Shaping a nanobody against PatD

A phenylalanine side chain projects from a helix of PatD, the heterocyst frequency control protein of Spirulina subsalsa, at a site that also holds leucines, glutamines and arginines. The binder is a nanobody of 119 residues, with three loops (CDR1, CDR2 and CDR3) on a supporting framework. All complexes here are modelled, so every binding outcome is a prediction rather than a measurement.

Target sequence: MSSSPYRDGSEQFLKALITLKESIELTDPDFKQVHLHYHQLQTIVQENLSLEKLEAENLAIAPRQQSLLTEIHRTLRLLQTDVLFLQASRQKATFSQRLVLCRQRIDQLQQFCQQFLNSSP

Starting nanobody: QVQLVESGGGLVQAGGSLRLSCTASGRIIRIDAWAWFRQAPGKEREFLATVQWDDSSKYYMDSVKGRFTISRDKGKNTVYLQMDSLKPEDTAVYYCTAASNDEDAEIYWGQGTQVTVSS

Predicted starting complex, target first:
């Protein structure tokens, strides 16, 4: 009764963000696994946190919630290319700076998702 | 096949400017981000700057921030790197890259263009 479909999907997404964050922070990341974790994020969003999915389930989505979904989708798309360029960075200092950007994207996604949960009716 | 061709490299004195350009040709793909890398003699390849599909999401490494500007021409599949206040330390081969977020997320690389900054 107290659980809703987007709450469960949001909590799955938050957990998957932690997994991705941990994977890129390893001393020598396995980028095959990093991309797998990224793909898991895409799947969770497509199945649980898209406007199409929520409308198909007859859930009323407020304008602020719609804006937060848009930001989640946008930031996730940016993160994919940021991860690709992180993988391509070979110098330690360059890699470290790119890693900061990827962490900032993940932190932004966590914040948007928490705000989405908090603005639920 | 996607081919990236860089141009605009050359010899310039310290304090000078160069504008690099890079055009994608061949099989048409969706390009979600462009980036520039460089490789100085005896060093590993270094990321410099990126511009994303939305043209407002740009990022620069601290070593070039304020001196280099990345931009792109949406209609021509072309990315630019405006390099101002050049230093001898900027001497390197500069590589254009393009990232596609299609099903098989990939980075495409150019062959590189030499930039030499003399004191």
């Amino acid at each position: 009764m107290s659980s809703s479909p987007y709450r469960d999907g949001s909590e799955q997404f938050l957990k998957a963000l932690i997994t991705l964050k941990e994977s890129i922070e390893l001393t020598d990341p396995d980028f095959k696994q990093v991309h797998l974790h990224y793909h898991q994020l895409q799947t969770i969003v497509q199945e649980n946190l898209s406007l199409e999915k929520l409308e198909a389930e007859n859930l009323a989505i407020a304008p602020r919630q719609q804006s937060l979904l848009t930001e989640i989708h946008r930031t996730l798309r940016l993160l994919q290319t940021d991860v690709l360029f992180l993988q391509a960075s070979r110098q330690k200092a360059t890699f470290s700076q790119r890693l900061v950007l990827c962490r900032q994207r993940i932190d932004q996604l966590q914040q948007f998702c928490q705000q989405f949960l908090n603005s639920s009716p | 096949q996607v081919q990236l061709v860089e141009s605009g490299g050359g010899l310039v004195q310290a304090g000078g400017s160069l504008r690099l350009s890079c055009t994608a040709s061949g099989r048409i793909i969706r390009i979600d981000a462009w980036a520039w890398f460089r490789q100085a003699p005896g060093k590993e390849r270094e990321f410099l700057a990126t511009v994303q599909w939305d043209d407002s999401s740009k990022y620069y490494m601290d070593s070039v921030k304020g001196r280099f500007t990345i931009s792109r021409d949406k209609g021509k599949n072309t990315v630019y790197l405006q390099m101002d206040s050049l230093k001898p330390e900027d001497t390197a081969v500069y590589y254009c890259t393009a990232a596609s977020n299609d099903e098989d997320a990939e980075i495409y690389w150019g062959q590189g263009t030499q930039v030499t900054v003399s004191s």

Numbering is sequential along each chain, not by an antibody scheme. Residues belong to the nanobody unless marked as PatD's or the target's. At the start, Ala33, Ala35, Phe37, Phe47, Thr50, Ala99 and Ile107 surround that phenylalanine, target Phe85. Each round is compared with the working design, the best so far.

Round 1. What does p.Asp32Gly/p.Thr97Arg do in CDR1 and CDR3? Prediction: affinity falls sharply, and the model cannot place the variant reliably. Glycine cannot keep the salt bridge from Asp32 to target Arg77, while arginine brings bulk and charge to a position that only grazes target Phe85. Either could be responsible, and the starting design stays.

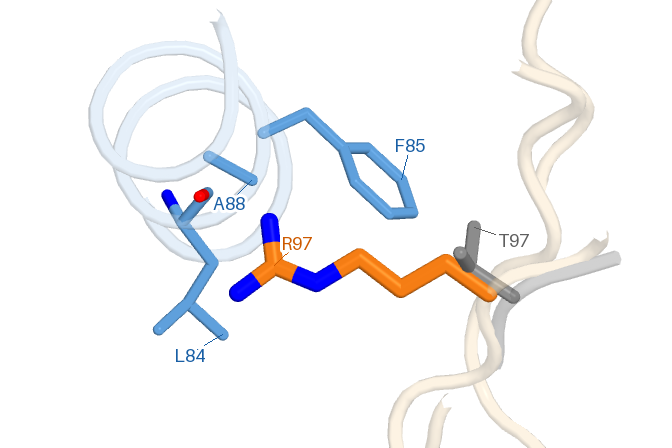
p.Thr97Arg laid onto the earlier pose near target Leu84, Phe85 and Ala88, with the old side chain gray, the new one orange and target residues blue. Throughout, dashed lines are the polar contacts of just the one model drawn; the description keeps to bonds found in a majority of the models.

Round 2. How does CDR1 respond to p.Ala33Tyr/p.Trp34Ile? Prediction: the pair is expected to hurt badly, leaving no dependable pose. Ala33 sits against target Thr81 and Phe85, where a tyrosine ring may not fit. Trp34 hardly reaches target Phe85, though replacing it could alter the loop's support.

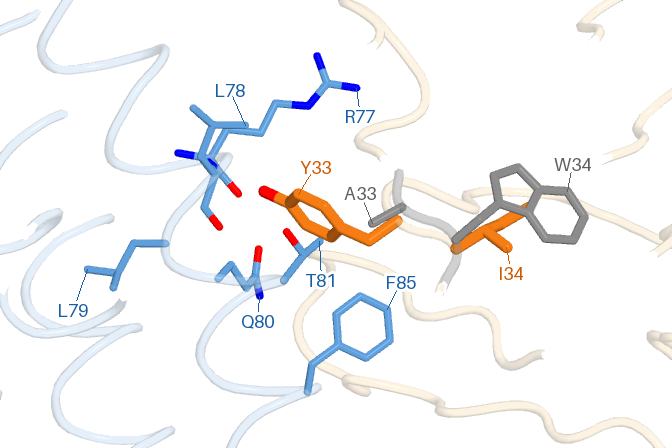
p.Ala33Tyr/p.Trp34Ile laid onto the earlier pose, with target Arg77, Thr81 and Phe85.

Round 3. What follows from p.Asn101Leu in CDR3? Prediction: affinity rises. Asn101 rests on target Gln80, and leucine keeps that contact while reaching target Thr81. Its nonpolar side chain plausibly suits the carbon-rich parts of these polar residues. Framework Arg45 also gains a hydrogen bond to the backbone of target Ala88. Leu101 enters the working design.

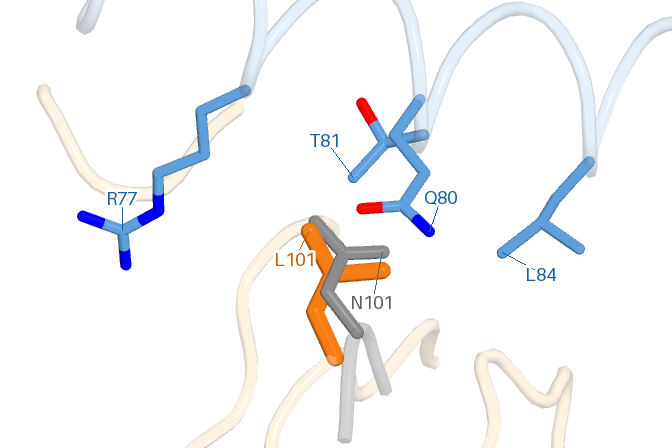
p.Asn101Leu beside target Arg77, Gln80, Thr81 and Leu84.

Round 4. Where does p.Arg30Tyr/p.Ala35Gly, in CDR1, leave the design? Prediction: affinity falls. Tyrosine removes a positive charge close to target Arg77 but makes little contact there. Glycine lacks the methyl group that Ala35 sets against target Phe85 and only brushes the ring. That loss may outweigh any relief of repulsion, though the substitutions are not tested separately.

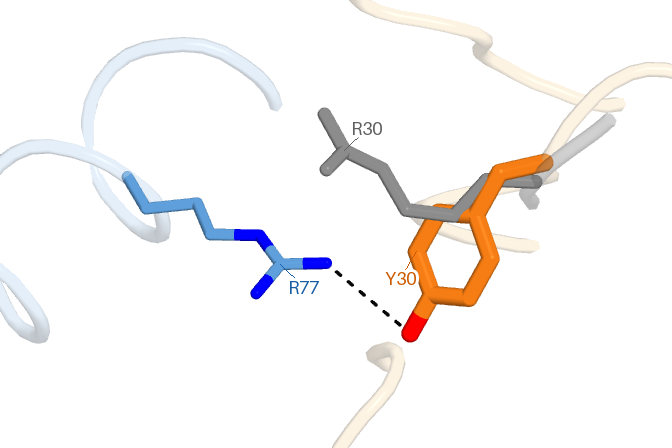
p.Arg30Tyr next to target Arg77.

Round 5. What happens with p.Asp54Tyr/p.Ile107Thr, in CDR2 and CDR3? Prediction: a steep fall in affinity, with no trustworthy placement. Asp54 forms a salt bridge with target Arg74, which tyrosine cannot reproduce. Ile107 covers target Leu84 and Phe85, a greasy patch that probably suits the smaller, polar threonine less well.

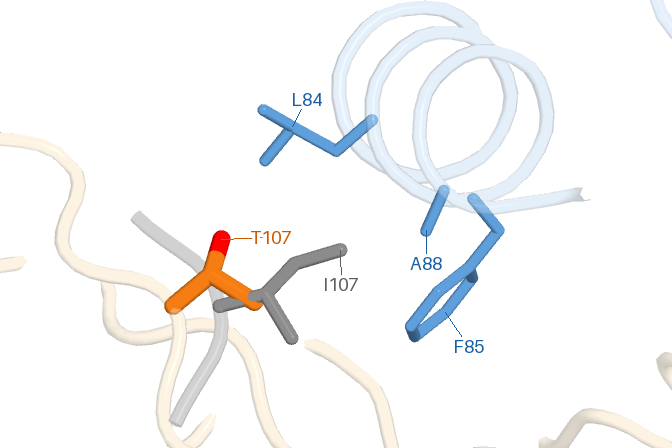
p.Ile107Thr laid onto the earlier pose, facing target Leu84, Phe85 and Ala88.

Round 6. How does p.Thr97Phe/p.Leu101His play out in CDR3? Prediction: it is expected to hurt greatly, and the nanobody docks differently. Where Thr97 only skims target Phe85, Phe97 meets target Thr81 and Leu84. Position 101 leaves target Gln80 and Thr81 for target Arg90. The ring at 97 may be too large for the original arrangement.

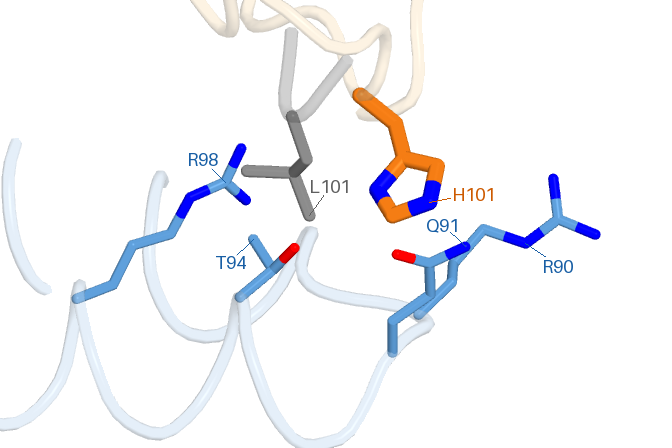
p.Leu101His, with the old binder laid onto the new pose, near target Arg90, Gln91, Thr94 and Arg98.

Round 7. What comes of p.Leu101Phe/p.Ala105Gln, also in CDR3? Prediction: affinity falls. Phe101 keeps leucine's contacts with target Gln80 and Thr81 and extends to target Leu84. Gln105, however, largely loses the contact that alanine has with the same target Leu84. A wider reach at one position does not guarantee a better interface.

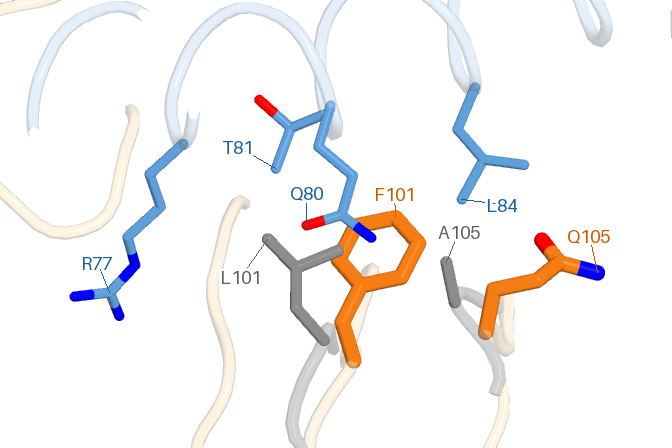
p.Leu101Phe/p.Ala105Gln alongside target Arg77, Gln80, Thr81 and Leu84.

Round 8. What is the effect of p.Ser56Gly/p.Leu101Val, in CDR2 and CDR3? Prediction: affinity falls a long way, and the pose becomes uncertain. Ser56 has only a glancing contact with target Arg74, but glycine could loosen its loop. Valine, shorter than leucine, may fail to span target Gln80 and Thr81.

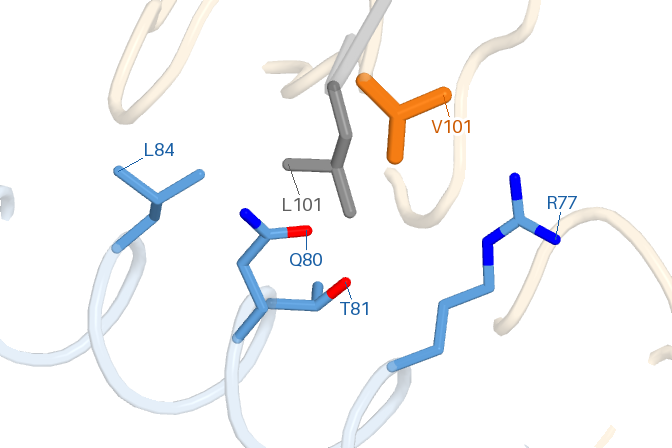
p.Leu101Val with target Arg77, Gln80, Thr81 and Leu84.

Round 9. How does the design fare with p.Gln52Tyr/p.Glu106Lys, in CDR2 and CDR3? Prediction: affinity rises. Gln52 touches target Leu78 and hydrogen-bonds to target Thr81 and Asp82. Tyrosine lies against target Leu78 and Asp82, with hydrogen bonds to target Asp82 and Arg105. Elsewhere, Tyr59 gains a hydrogen bond to target Gln97, and Ala99 meets target Thr81. Position 106 stays at the margin of target Leu84, so tyrosine's combination of ring and hydroxyl is the likelier, though unproven, cause. Both substitutions are carried forward.

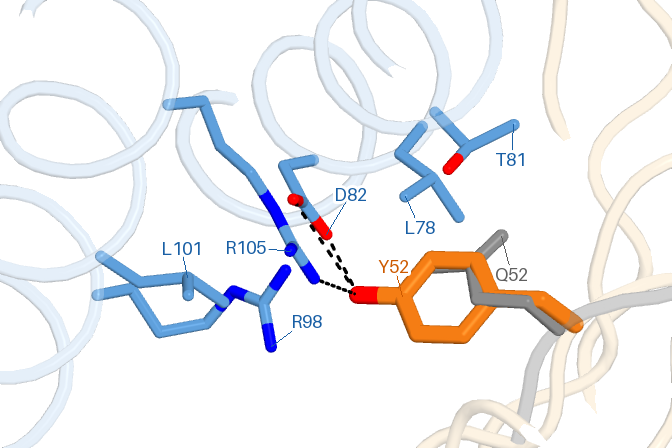
p.Gln52Tyr among target Leu78, Thr81, Asp82 and Arg105.

Round 10. What does p.Asp102Pro do to CDR3? Prediction: it is expected to hurt. Neither side chain has a lasting contact with PatD, but neighboring Leu101 loses the contact it has by now with target Arg77. Proline restricts the backbone, so the effect may travel through the shape of the loop.

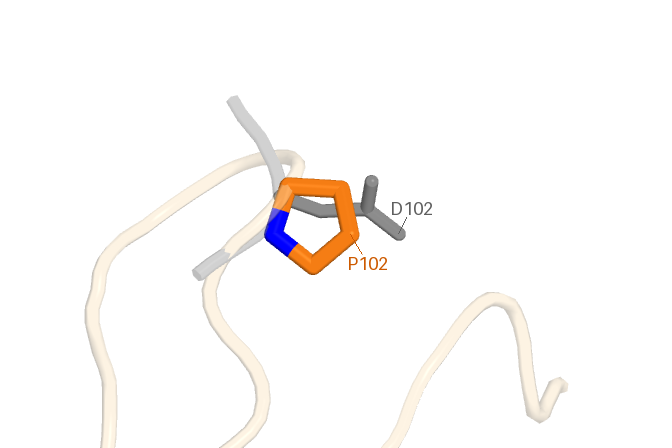
p.Asp102Pro, with no target residue close enough to be drawn.

Round 11. What results from p.Ala33Leu/p.Leu101Thr, in CDR1 and CDR3? Prediction: affinity falls heavily, and the binding position shifts. Residue 33 moves from target Thr81 and Phe85 to target Gln87 and Ala88. Residue 101 abandons target Arg77, Gln80 and Thr81 for target Ala88 and Ser89. Crowding at 33, reduced nonpolar cover at 101, or both could explain the move.

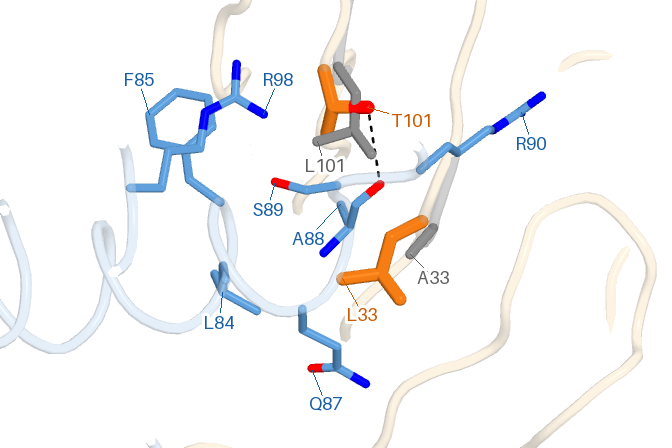
p.Ala33Leu/p.Leu101Thr, with the old binder laid onto the new pose, near target Gln87, Ala88 and Ser89.

Round 12. How is p.Ala33Ser/p.Thr97Ile, in CDR1 and CDR3, received? Prediction: affinity falls. Ser33 adds a hydrogen bond to target Thr81 but gives up alanine's contact with target Phe85, while Ile97 meets that ring more fully than threonine does. In the framework, Phe37 loses target Phe85, and Arg45 loses its hydrogen bonds to the backbone of target Ala88 and Gln91. The local gains seem to cost more elsewhere.

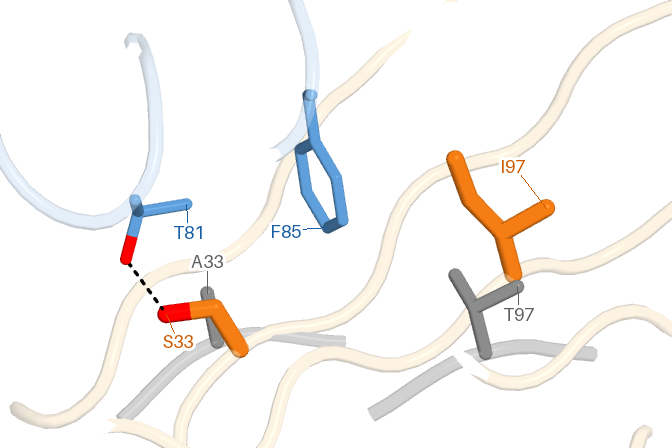
p.Ala33Ser/p.Thr97Ile by target Thr81 and Phe85.

Round 13. What changes with p.Trp34Met/p.Ile107Leu, in CDR1 and CDR3? Prediction: the pair is expected to help. Leu107 covers target Leu84 and Phe85 as isoleucine does, and Met34 drops tryptophan's faint contact with target Phe85. The differences lie mostly elsewhere: Asp102 forms a salt bridge with target Arg77, Tyr59 reaches target Arg98, and Ala105 meets target Gln80. Meanwhile Ala33 leaves target Thr81, and Trp53 leaves target Arg74 and Arg77. This suggests a resettling of the loops that neither substitution can claim alone. Both join the working design.

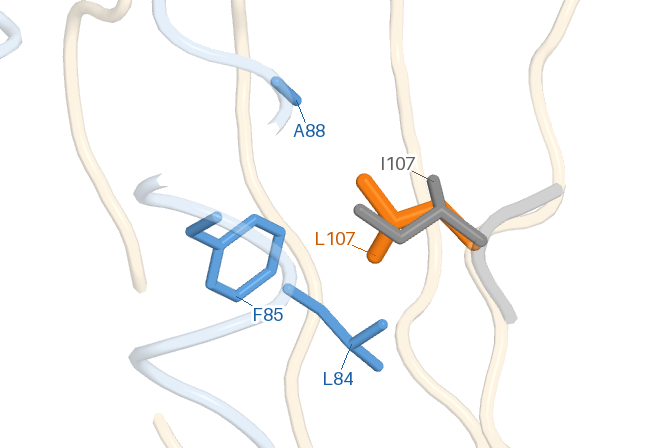
p.Ile107Leu against target Leu84, Phe85 and Ala88.

Round 14. Where does p.Tyr52His/p.Lys106Phe, in CDR2 and CDR3, lead? Prediction: affinity falls markedly. His52 still touches target Leu78 and hydrogen-bonds to target Thr81 and Asp82, but lacks tyrosine's broad packing over the latter two. Position 106 remains marginal. Asp102 loses its salt bridge to target Arg77, while Asp55 gains one to target Arg74. Hydrogen bonding at 52 may be a poor replacement for the larger ring.

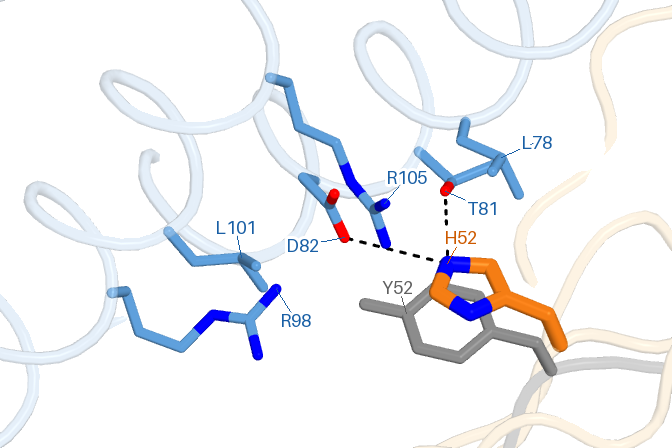
p.Tyr52His among target Leu78, Thr81, Asp82 and Arg105.

Round 15. What does p.Ala33Asp do on its own in CDR1? Prediction: it is expected to hurt severely. Aspartate retains alanine's contact with target Phe85 and adds a hydrogen bond to target Thr81, yet Leu101 and Asp102 both lose target Arg77. Burying a charge beside an aromatic ring probably costs more than the bond repays.

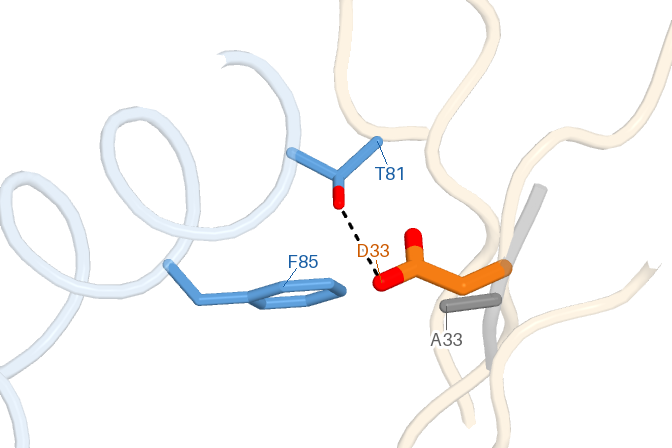
p.Ala33Asp next to target Thr81 and Phe85.

Round 16. How does CDR2 take p.Tyr52Ser/p.Tyr59Lys? Prediction: affinity falls. Ser52 scarcely reaches target Leu78 and loses target Thr81 and Asp82. Tyr59 hydrogen-bonds to target Gln97 and lies along target Gln97, Arg98 and Leu101, whereas lysine keeps only the target's Leu101. Tyr60 also loses its backbone hydrogen bond to target Gln97. New contacts with target Thr81 and Ser89 apparently cannot make up for the missing rings.

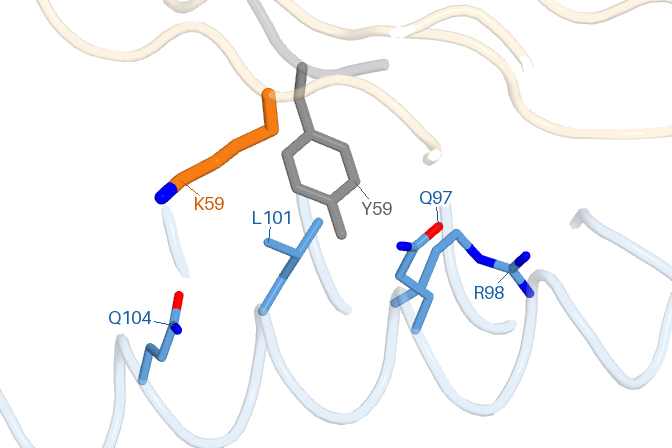
p.Tyr59Lys near target Gln97, Arg98, Leu101 and Gln104.

Round 17. What follows p.Ala35Ser/p.Asp102Tyr, in CDR1 and CDR3? Prediction: affinity is about unchanged, so the working design stays. Serine is small enough to sit against target Phe85 as alanine does. Tyr102 forfeits the salt bridge to target Arg77 and finds no stable partner, while Tyr52 gains a hydrogen bond to target Arg98. The bridge may be dispensable, or the changes may cancel.

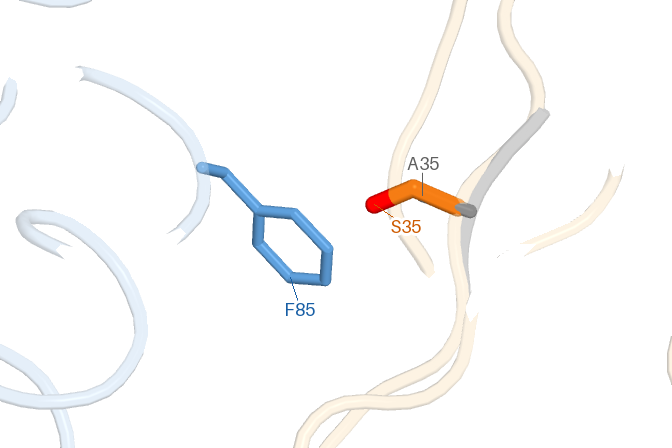
p.Ala35Ser beside target Phe85.

Round 18. How does p.Leu101His/p.Lys106Met affect CDR3? Prediction: the pair is expected to hurt. Histidine keeps leucine's contacts with target Arg77 and Gln80 and adds a hydrogen bond to target Thr81. Met106, like lysine, only skirts target Leu84. Ala105 regains target Leu84, but Asp102 loses its bridge to target Arg77. These mixed contacts do not clearly explain the result.

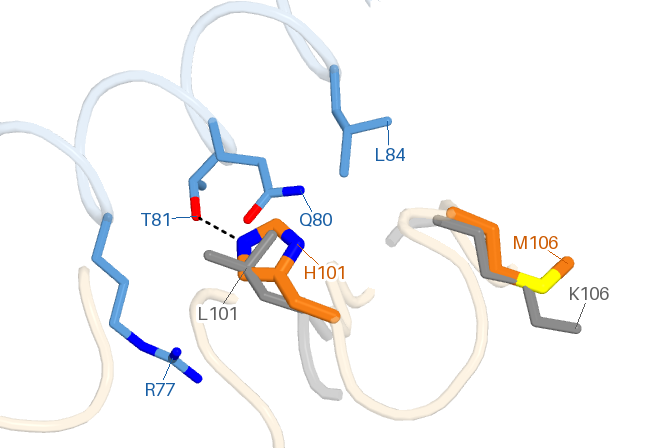
p.Leu101His/p.Lys106Met with target Arg77, Gln80, Thr81 and Leu84.

Round 19. What is the outcome of p.Asp32His/p.Ala105Arg, in CDR1 and CDR3? Prediction: affinity falls steeply. His32 trades the salt bridge with target Arg77 for contact with target Arg77 and Leu78 and a hydrogen bond to target Thr81. Residue 105 leaves target Gln80 for target His35, hydrogen-bonding to its backbone. Ala99 loses target Phe85 and Leu101 loses target Gln80, suggesting that CDR3 is displaced.

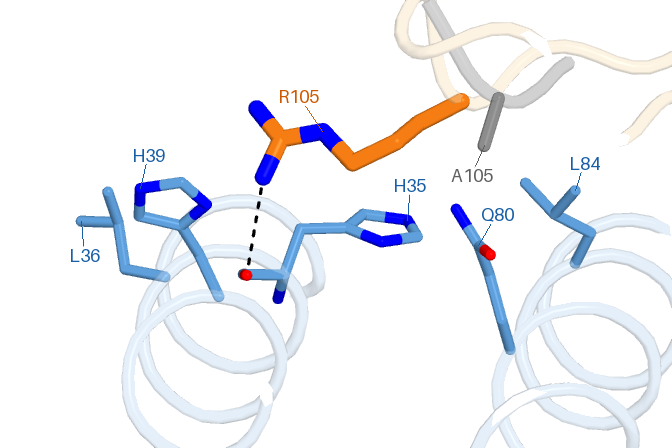
p.Ala105Arg near target His35, Leu36, His39, Gln80 and Leu84.

The best design overall is the one from round 13, carrying p.Trp34Met/p.Gln52Tyr/p.Asn101Leu/p.Glu106Lys/p.Ile107Leu. Its predicted affinity is far above that of the start, and its interface is modelled with confidence.

Final nanobody: QVQLVESGGGLVQAGGSLRLSCTASGRIIRIDAMAWFRQAPGKEREFLATVYWDDSSKYYMDSVKGRFTISRDKGKNTVYLQMDSLKPEDTAVYYCTAASLDEDAKLYWGQGTQVTVSS

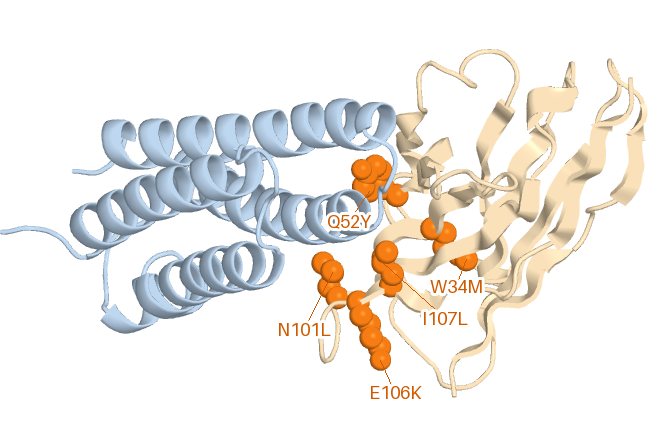
The whole final complex, with PatD pale blue, the nanobody pale orange and side chains that differ from the start as orange spheres.

What does PatD want from a binder? The predictions favor a close-fitting cradle for target Phe85: alanine at 33, alanine or serine at 35, and Thr97 and Ala99, backed by Phe37 and Thr50. They favor leucine at 107 over target Leu84 and Phe85, and leucine at 101 against target Arg77 and Gln80. Tyrosine suits both 52, across target Leu78, Thr81 and Asp82, and 59, along target Gln97 and Arg98. The best designs keep Asp32 paired with target Arg77, a small residue at 105, and the framework hydrogen bonds to target Ala88 and Gln91.

The predictions disfavor aspartate at 33 and proline at 102, each tested alone. With less certainty, because they come from paired substitutions, they discourage bulk at 33, 97 or 105, glycine at 35, and threonine at 107. An added hydrogen bond to target Thr81 is no assurance of a gain when the surrounding contacts slip.